The target is cold shock-like protein CspA: MATNIVGKVKWYNSTKNFGFIEQDNGGKDVFVHKSAIEAAGLHSLKERQEVIFDIEEKQGKAYAINLRVK
The starting binder is an antibody Fv, with H: marking its heavy chain, L: its light chain, and residues numbered sequentially along each: VH: EVQLVESGGGLVQPGGSLRLSCAASGYTFTSYYINWVRQAPGKGLEWVGWINTDTGSTTYAADFKRRFTFSLDTSKSTAYLQMNSLRAEDTAVYYCAKEASKTSYEEEFLDVWGQGTLVTVSS VL: DIQMTQSPSSLSASVGDRVTITCSASQDIFAFLNWYQQKPGKAPKVLIYFASSLQSGVPSRFSGSGSGTDFTLTISSLQPEDFATYYCQQTNRTPWTFGQGTKVEIK

Modelled complex:
């Protein structure tokens, strides 16, 4: 499991409750769900907002967990 | 022109083995995953799995994990599907297909397909 | 595994008709839903990806909508070349799964 990854929010859709983060290291996009945002004490994410997170890989998809604002 | 060509299909007896090839051209082979999808006669599409052409990492649907193995020869821009312990229900057209994007989940679809190769498992 | 159910399994339509095909997922797949067209003896061809994005070179009479569990493919005015079988596919979780297909036939 990759930890303390730095990235920027590609986009987040608050109606659909998900979005994507681009990793600063040039890796594959990371899926972010409303639940990770709420766990971080946030209501939403803004395009290009810098974040730190860990990556959980599950069934072919990379998920952001332990999200926090940089 | 981006192109994928499957070969190696044919008639095989139950319990037999067969290796399919998927030759790629017109793009950088190692930049995009190759997926295998099969279709039994008159039936729908079934995902077999994929291979990361850069790292060689594989994922299989559960029914195939023990009997099917993906591999690569990057010097030939070719992916392989080794099928072992074949059963009658494995009779299908087997397609290889290229994913459209290396990094974007918004573009996670199969944009180029081969024409397929028929595998018939019959005694 | 995520099951994808298409409706109807087949339909008959005339050139110029508006055709609607639905696809339901057994769990939330967000927007990870593609639509493919397949003609007899040919490989599938992608029409729509990420629920609603139109693939390059695909006519604008094709459109996709939906998110979550319920998705729709619409052909606004059916053309002779559109008689084919249509498949939805989810890519939210492996194994990737397809709907059973919807055959669109000439009336």
């Amino acid at each position: 499991m990759a930890t303390n990854i730095v990235g920027k929010v590609k986009w987040y859709n608050s109606t659909k409750n998900f979005g994507f983060i681009e990793q600063d290291n040039g890796g594959k996009d990371v899926f972010v769900h409303k639940s990770a945002i709420e766990a971080a004490g946030l209501h939403s994410l803004k395009e290009r907002q810098e974040v730190i997170f860990d990556i959980e890989e599950k069934q072919g998809k990379a998920y952001a967990i332990n999200l926090r604002v940089k | 022109e981006v192109q994928l060509v499957e070969s190696g299909g044919g008639l095989v007896q139950p319990g037999g083995s067969l290796r399919l090839s998927c030759a790629a051209s017109g793009y950088t082979f190692t930049s995009y995953y190759i997926n295998w999808v099969r279709q039994a006669p008159g039936k729908g599409l079934e995902w077999v799995g994929w291979i990361n052409t850069d790292t060689g990492s594989t994922t299989y649907a559960a029914d195939f994990k023990r009997r099917f193995t993906f591999s690569l020869d990057t010097s030939k821009s070719t992916a392989y599907l080794q099928m072992n312990s074949l059963r009658a229900e494995d009779t299908a057209v087997y397609y290889c297909a290229k994913e459209a994007s290396k990094t974007s989940y918004e573009e996670e679809f199969l944009d180029v397909w081969g024409q397929g190769t028929l595998v018939t498992v019959s005694s | 595994d995520i099951q994808m159910t298409q409706s109807p399994s087949s339909l008959s339509a005339s050139v110029g008709d508006r055709v609607t095909i639905t696809c339901s997922a057994s769990q939330d797949i967000f927007a990870f839903l593609n639509w493919y067209q397949q003609k007899p003896g040919k490989a599938p061809k992608v029409l729509i990806y990420f629920a609603s994005s139109l693939q390059s070179g695909v006519p604008s009479r094709f459109s996709g909508s939906g998110s979550g569990t319920d998705f729709t493919l619409t052909i606004s005015s059916l053309q002779p070349e559109d008689f084919a079988t249509y498949y939805c596919q989810q890519t939210n979780r492996t194994p990737w799964t397809f709907g059973q297909g919807t055959k669109v036939e000439i009336k």
Every structure described here is a model, and every change in binding is a structure prediction model's score of the variant's interface, not a laboratory measurement.

The first variant carries the mutation L:F50R in CDR-L2. In the starting design, L:Phe50 lies against target Trp11, Phe18 and Phe20, an aromatic patch on the target's strands. The mutation is computed to be strongly unfavorable, and the starting design remains the current lead. The model finds no dependable placement for L:Arg50, so its contacts cannot be read. A likely reason is that a charged side chain is poorly suited to a site lined with aromatic rings.

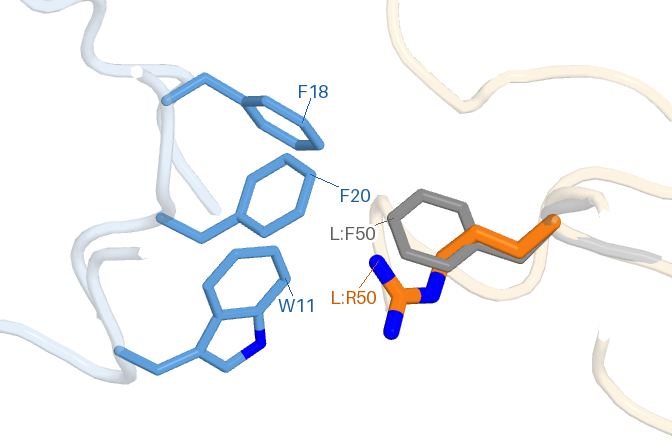
Close-up of L:F50R, laid onto the earlier design's pose, with the old side chain in gray, the new one in orange, and target Trp11, Phe18 and Phe20 in blue. In every panel, a dashed line is a polar contact in that particular model; the text follows the consensus of the predictions, so the two can differ.

In CDR-L1, the next variant has the mutation L:F32V. L:Phe32 of the current lead rests against target Phe20, Phe31 and Lys61, touching both aromatic rings and the carbon chain of a lysine. With valine there, the variant is a far poorer predicted binder, and the lead is unchanged. Again the modelled interface is too uncertain to show what the new residue touches. Valine is hydrophobic but smaller than phenylalanine and lacks its ring, which probably leaves this site underfilled.

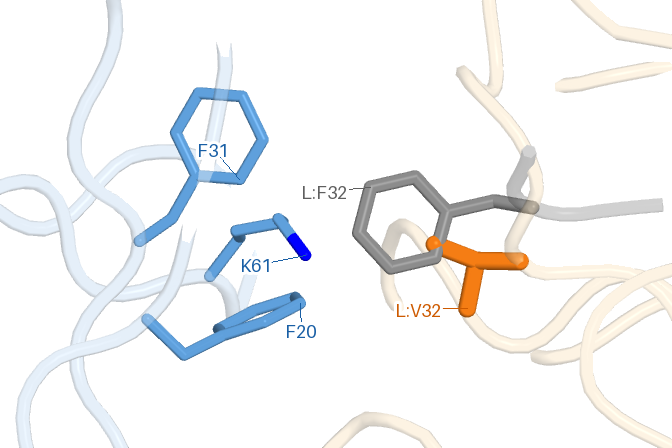
Close-up of L:F32V with target Phe20, Phe31 and Lys61.

The mutation L:T94R falls in CDR-L3. L:Thr94 pairs backbone to backbone with target Gln59, and its side chain also hydrogen-bonds to the backbone of that residue. This variant is expected to be a weaker binder, so it is not carried forward. L:Arg94 keeps the backbone pairing and still touches Gln59, but the side-chain hydrogen bond is gone. Elsewhere, H:Trp50 no longer contacts target Gly60, and H:Glu108 and L:Thr91 lose their polar contacts with target Lys61. The larger, charged arginine may fit less well where a compact hydroxyl side chain sat.

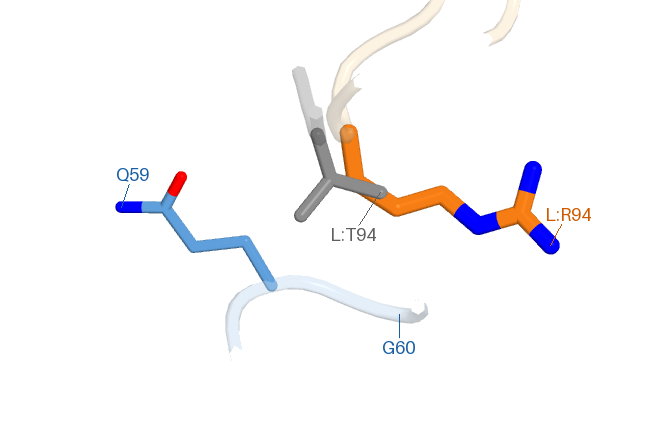
Close-up of L:T94R with target Gln59 and Gly60.

One position earlier in CDR-L3, the mutation is L:R93Y. L:Arg93 hydrogen-bonds to target Gln59 and lies along it, although its positive charge is also near that of target Lys58. The tyrosine variant is a poorer predicted binder, and the starting design still leads. L:Tyr93 keeps the contact with Gln59 but not the hydrogen bond. Removing the repulsion from Lys58 evidently does not compensate in the model, perhaps because the lost polar contact matters more.

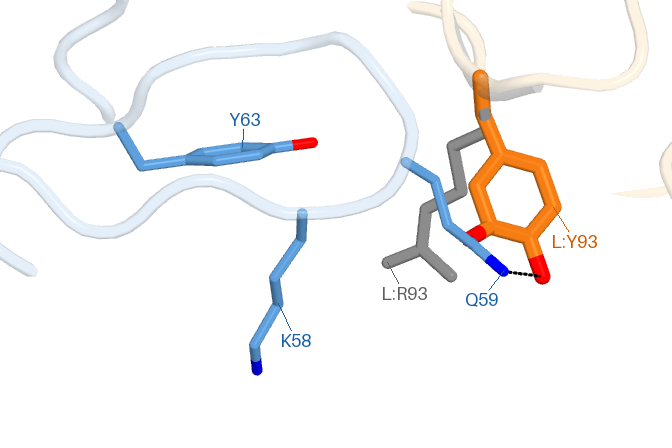
Close-up of L:R93Y with target Lys58, Gln59 and Tyr63.

H:S104R places a long, positively charged side chain in CDR-H3. H:Ser104 has only slight contact with target Lys10 and Asp29, so little is given up by removing it. Even so, the mutation is computed to be highly unfavorable, and the lead stands. No reliable pose emerges for H:Arg104. Asp29 might have offered a partner for the new charge, but Lys10 would repel it, and the bulk of arginine may be hard to accommodate beside the target.

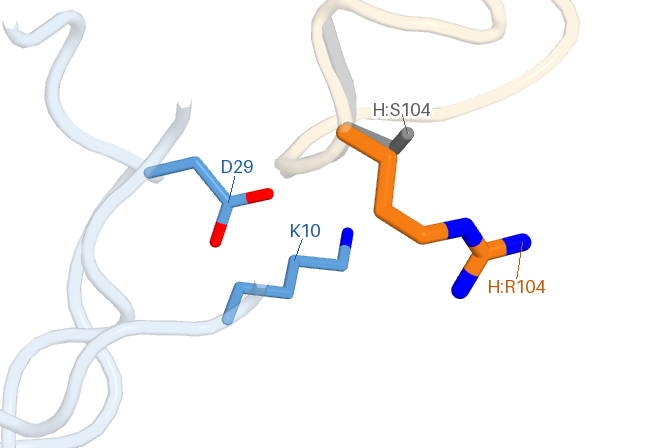
Close-up of H:S104R with target Lys10 and Asp29.

The variant L:F32I returns to the CDR-L1 phenylalanine that lies against target Phe20, Phe31 and Lys61, this time replacing it with isoleucine. It too is expected to be a much weaker binder, and is set aside. As with valine, the model gives no trustworthy view of the new contacts. Isoleucine is larger than valine but still not aromatic, so the pair of results suggests that hydrophobicity alone is not enough here and that the flat ring matters.

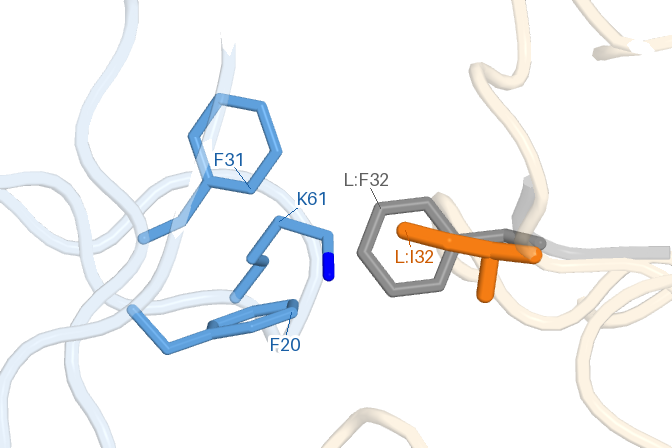
Close-up of L:F32I with target Phe20, Phe31 and Lys61.

Next to that residue, the mutation L:A31L enlarges a small CDR-L1 side chain. L:Ala31 only grazes target Phe18. The leucine variant is a far better predicted binder and becomes the current lead. L:Leu31 now rests against both Phe18 and target Lys16, while the framework residue L:Ser67 gives up its own contact with Lys16. The gain probably reflects added hydrophobic surface against the phenylalanine ring and the aliphatic part of the lysine.

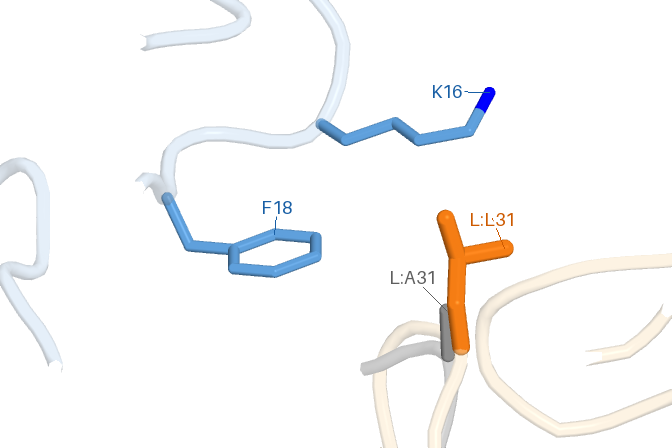
Close-up of L:A31L with target Lys16 and Phe18.

With L:Leu31 in place, the mutation L:N92F is made in CDR-L3. L:Asn92 has marginal contact with target Gln59, Lys61 and Tyr63. Phenylalanine here is computed to be favorable, and the variant takes over as the current lead. L:Phe92 reaches target Phe31 and Tyr63, and L:Ser67 regains its contact with Lys16. A polar side chain doing little has given way to an aromatic one beside other aromatic residues, a plausible source of the improvement.

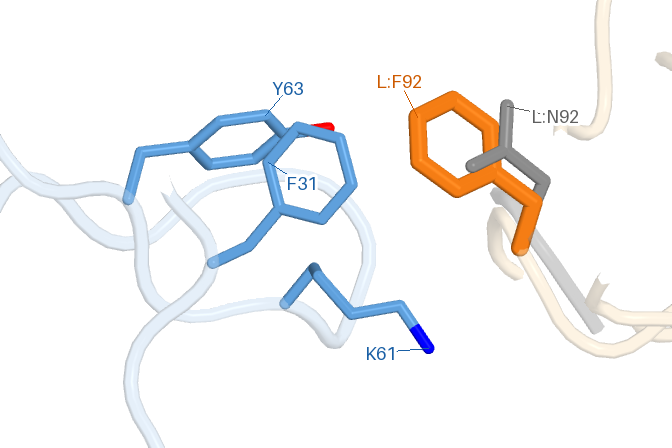
Close-up of L:N92F with target Phe31, Lys61 and Tyr63.

The mutation L:F92G then strips the side chain from that same position, removing the contacts with target Phe31 and Tyr63. The result is a far poorer predicted binder, and L:Phe92 is retained. The model no longer places this part of the interface with confidence. Glycine offers no side chain to cover the target's aromatic residues and can also make a loop more flexible; either effect could contribute.

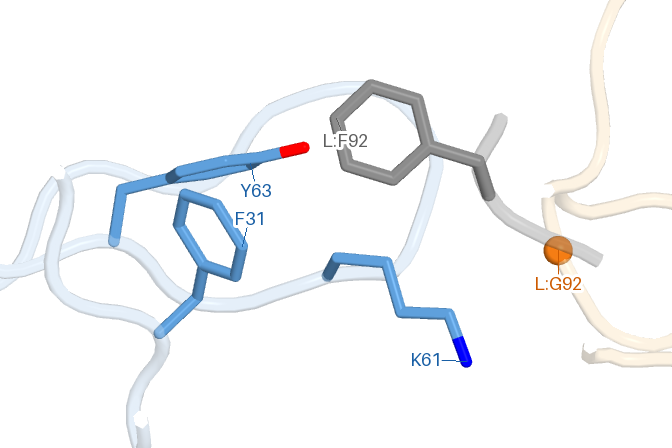
Close-up of L:F92G with target Phe31, Lys61 and Tyr63.

In CDR-H3, the variant H:T103N alters a residue that touches target Lys28 and pairs backbone to backbone with target Asp29. Its predicted binding is about the same as that of the current lead, which is kept. H:Asn103 preserves both interactions and adds contact with target Gly27. Both side chains are small, polar and uncharged, so a near-neutral exchange is unsurprising, and the extra contact brings no evident benefit.

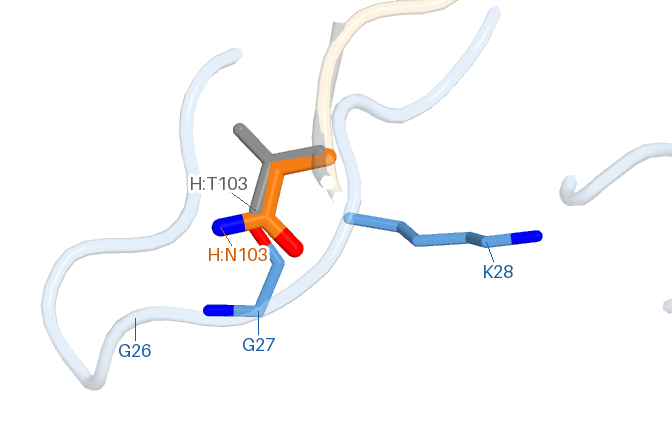
Close-up of H:T103N with target Gly26, Gly27 and Lys28.

H:E106Y replaces an acidic CDR-H3 residue. H:Glu106 forms a salt bridge with target Lys10, hydrogen-bonds to target Trp11, and lies against Trp11 and Phe20, though its charge is also near that of Asp29. The variant is expected to be a far weaker binder and does not displace the lead. H:Tyr106 touches only Lys10, and H:Thr103 loses its contact with Lys28. L:Arg93 shifts its hydrogen bond to Tyr63 and again comes near Lys58. Losing the negative charge that pairs with Lys10 is the simplest explanation.

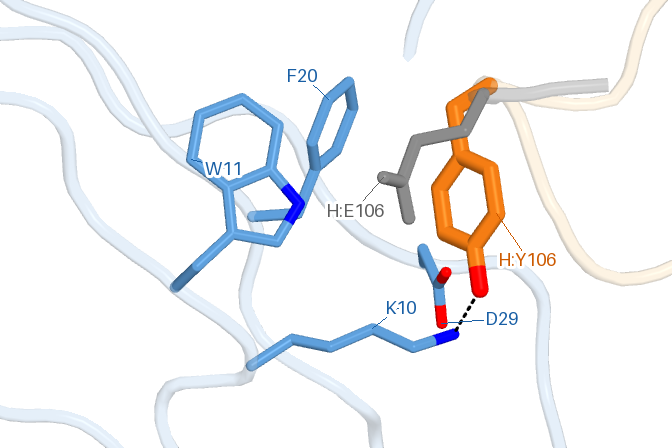
Close-up of H:E106Y with target Lys10, Trp11, Phe20 and Asp29.

The mutation H:Y105K changes the neighboring CDR-H3 residue. H:Tyr105 lies against target Phe20, Lys28, Asp29 and Lys61, and its side chain hydrogen-bonds to the backbone of target Ala62. Lysine at this position is computed to be very unfavorable, and the lead is unchanged. H:Lys105 still touches Phe20 and Asp29, and its backbone hydrogen-bonds to Asp29, but its charge now sits near that of Lys28. H:Glu99 gains a salt bridge with Lys28, while H:Glu108 loses the one with Lys61 and H:Trp50 leaves Gly60. Placing a positive charge among the target's lysines is the likely fault.

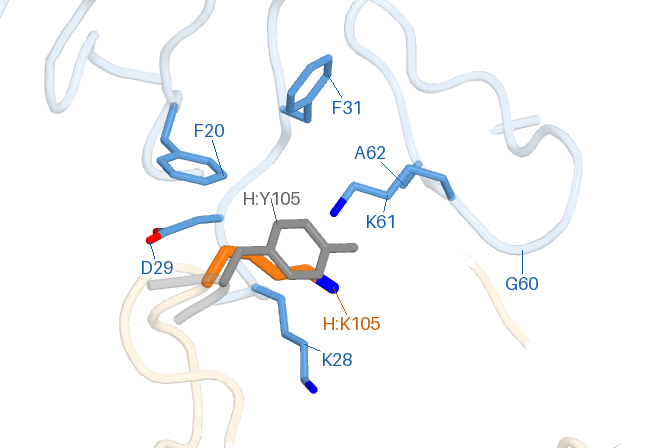
Close-up of H:Y105K with target Phe20, Lys28, Asp29, Phe31, Gly60, Lys61 and Ala62.

L:T94Q tests a neutral side chain at the CDR-L3 threonine, whose backbone and side chain both hydrogen-bond to target Gln59. The variant is a poorer predicted binder, so threonine stays. L:Gln94 maintains the backbone pairing and touches both Gln59 and Gly60, but lacks the side-chain hydrogen bond, and H:Trp50 loses its contact with Gly60. Arginine showed the same losses, so charge alone does not account for the pattern; the greater size of both replacements may also play a part.

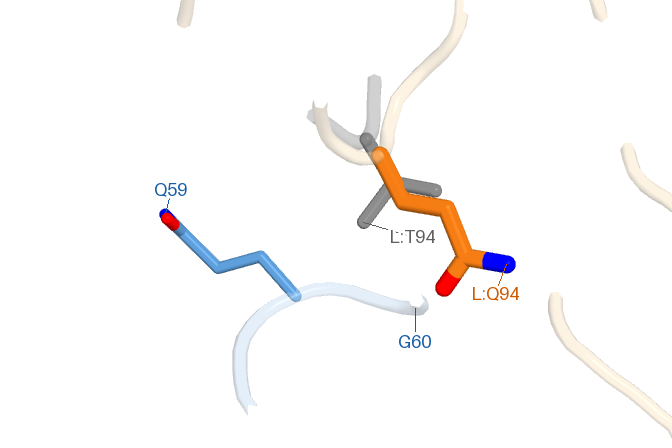
Close-up of L:T94Q with target Gln59 and Gly60.

The mutation L:L31V trims the CDR-L1 leucine that rests against target Lys16 and Phe18. Despite the modest chemical change, the variant is expected to be a far weaker binder, and L:Leu31 is kept. L:Val31 still touches both target residues. L:Ser67 loses its contact with Lys16, while the backbone of L:Phe92 gains a hydrogen bond to Lys61. These contacts do not explain so large a drop; valine's shorter reach is a possible factor, no more.

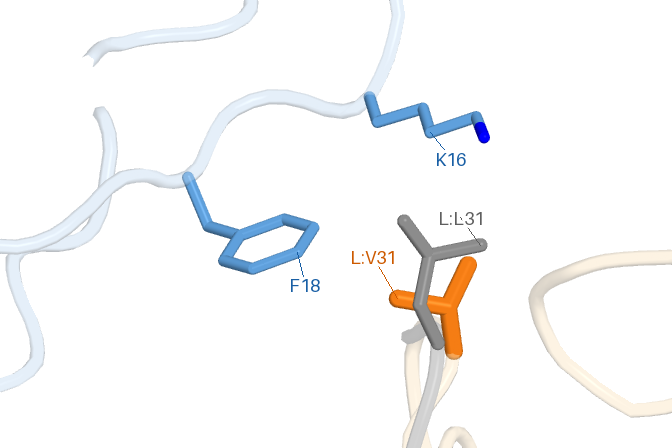
Close-up of L:L31V with target Lys16 and Phe18.

In CDR-H3, the variant H:E108Y removes the acidic residue that forms a salt bridge with target Lys61. It is a far poorer predicted binder than the current lead, which is retained. The side chain of H:Tyr108 instead hydrogen-bonds to the backbone of Gly60, and L:Phe92 gains contact with Lys61. Neither new interaction appears to make up for the lost charge pairing with the lysine.

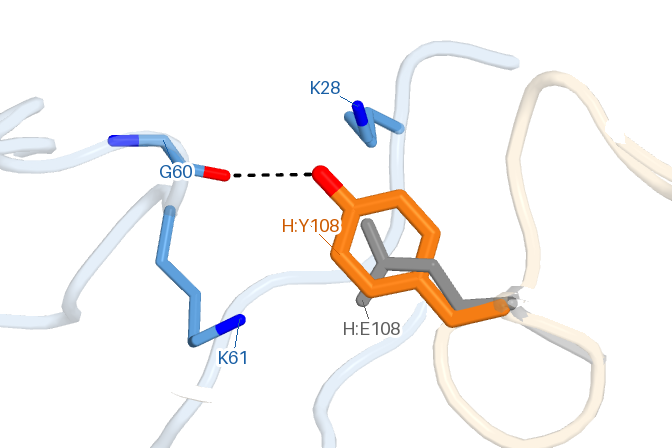
Close-up of H:E108Y with target Lys28, Gly60 and Lys61.

H:Y105L revisits the CDR-H3 tyrosine that touches Phe20, Lys28, Asp29 and Lys61 and hydrogen-bonds to the backbone of Ala62. The leucine variant is computed to be favorable and becomes the current lead. H:Leu105 lies against Phe20, Asp29, Val30, Phe31 and Lys61, and its backbone hydrogen-bonds to Asp29. The bond to Ala62 is lost, but H:Glu108 adds a salt bridge with Lys28, and H:Glu106 is no longer close to Asp29. An uncharged, hydrophobic side chain probably suits the surface formed by Phe20, Val30 and Phe31.

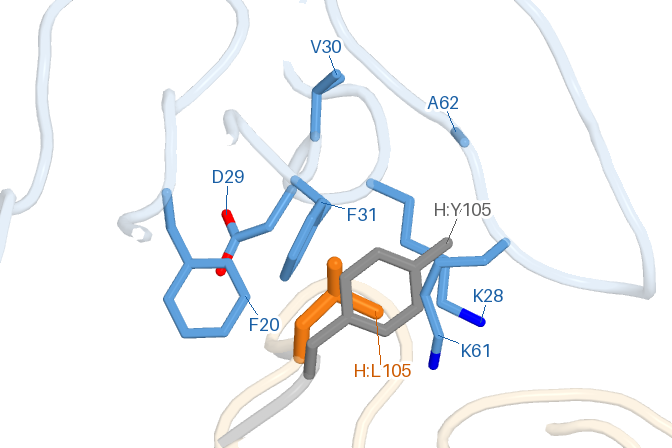
Close-up of H:Y105L with target Phe20, Lys28, Asp29, Val30, Phe31, Lys61 and Ala62.

The overall best design carries L:A31L, L:N92F and H:Y105L, and is a far better predicted binder than the starting design: VH: EVQLVESGGGLVQPGGSLRLSCAASGYTFTSYYINWVRQAPGKGLEWVGWINTDTGSTTYAADFKRRFTFSLDTSKSTAYLQMNSLRAEDTAVYYCAKEASKTSLEEEFLDVWGQGTLVTVSS VL: DIQMTQSPSSLSASVGDRVTITCSASQDIFLFLNWYQQKPGKAPKVLIYFASSLQSGVPSRFSGSGSGTDFTLTISSLQPEDFATYYCQQTFRTPWTFGQGTKVEIK

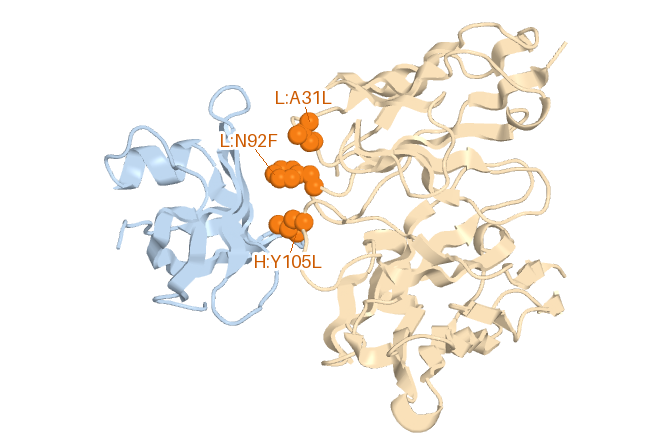
The whole final complex, with the target in pale blue, the binder in pale orange, and the side chains that differ from the start shown as orange spheres.

Taken together, the predictions favor a binder that covers the target's exposed aromatic residues with hydrophobic side chains and meets its surrounding lysines with acidic ones. On the light chain, position 32 calls for phenylalanine, since neither valine nor isoleucine substitutes for it. Position 50 faces Trp11, Phe18 and Phe20 and does not tolerate arginine; other hydrophobic residues there are untested. Position 31 favors leucine over both alanine and valine, and position 92 favors phenylalanine over asparagine and glycine.

On the heavy chain, position 105 prefers leucine to tyrosine and clearly disfavors lysine. Glutamates at 106 and 108 pair with the target's lysines, and tyrosine replaces neither well. Position 103 is more forgiving, accepting threonine or asparagine about equally.

At the edge formed by Gln59, the predictions favor polar side chains that keep their hydrogen bonds: threonine at L:94 over arginine or glutamine, and arginine at L:93 over tyrosine. The main thing to avoid is new positive charge near the target's lysines or aromatic patch, as the arginine and lysine variants at L:50, H:104 and H:105 suggest, although two of those lack a dependable pose. Contacts alone are an imperfect guide: L:Val31 keeps its neighbors yet fares much worse in the model.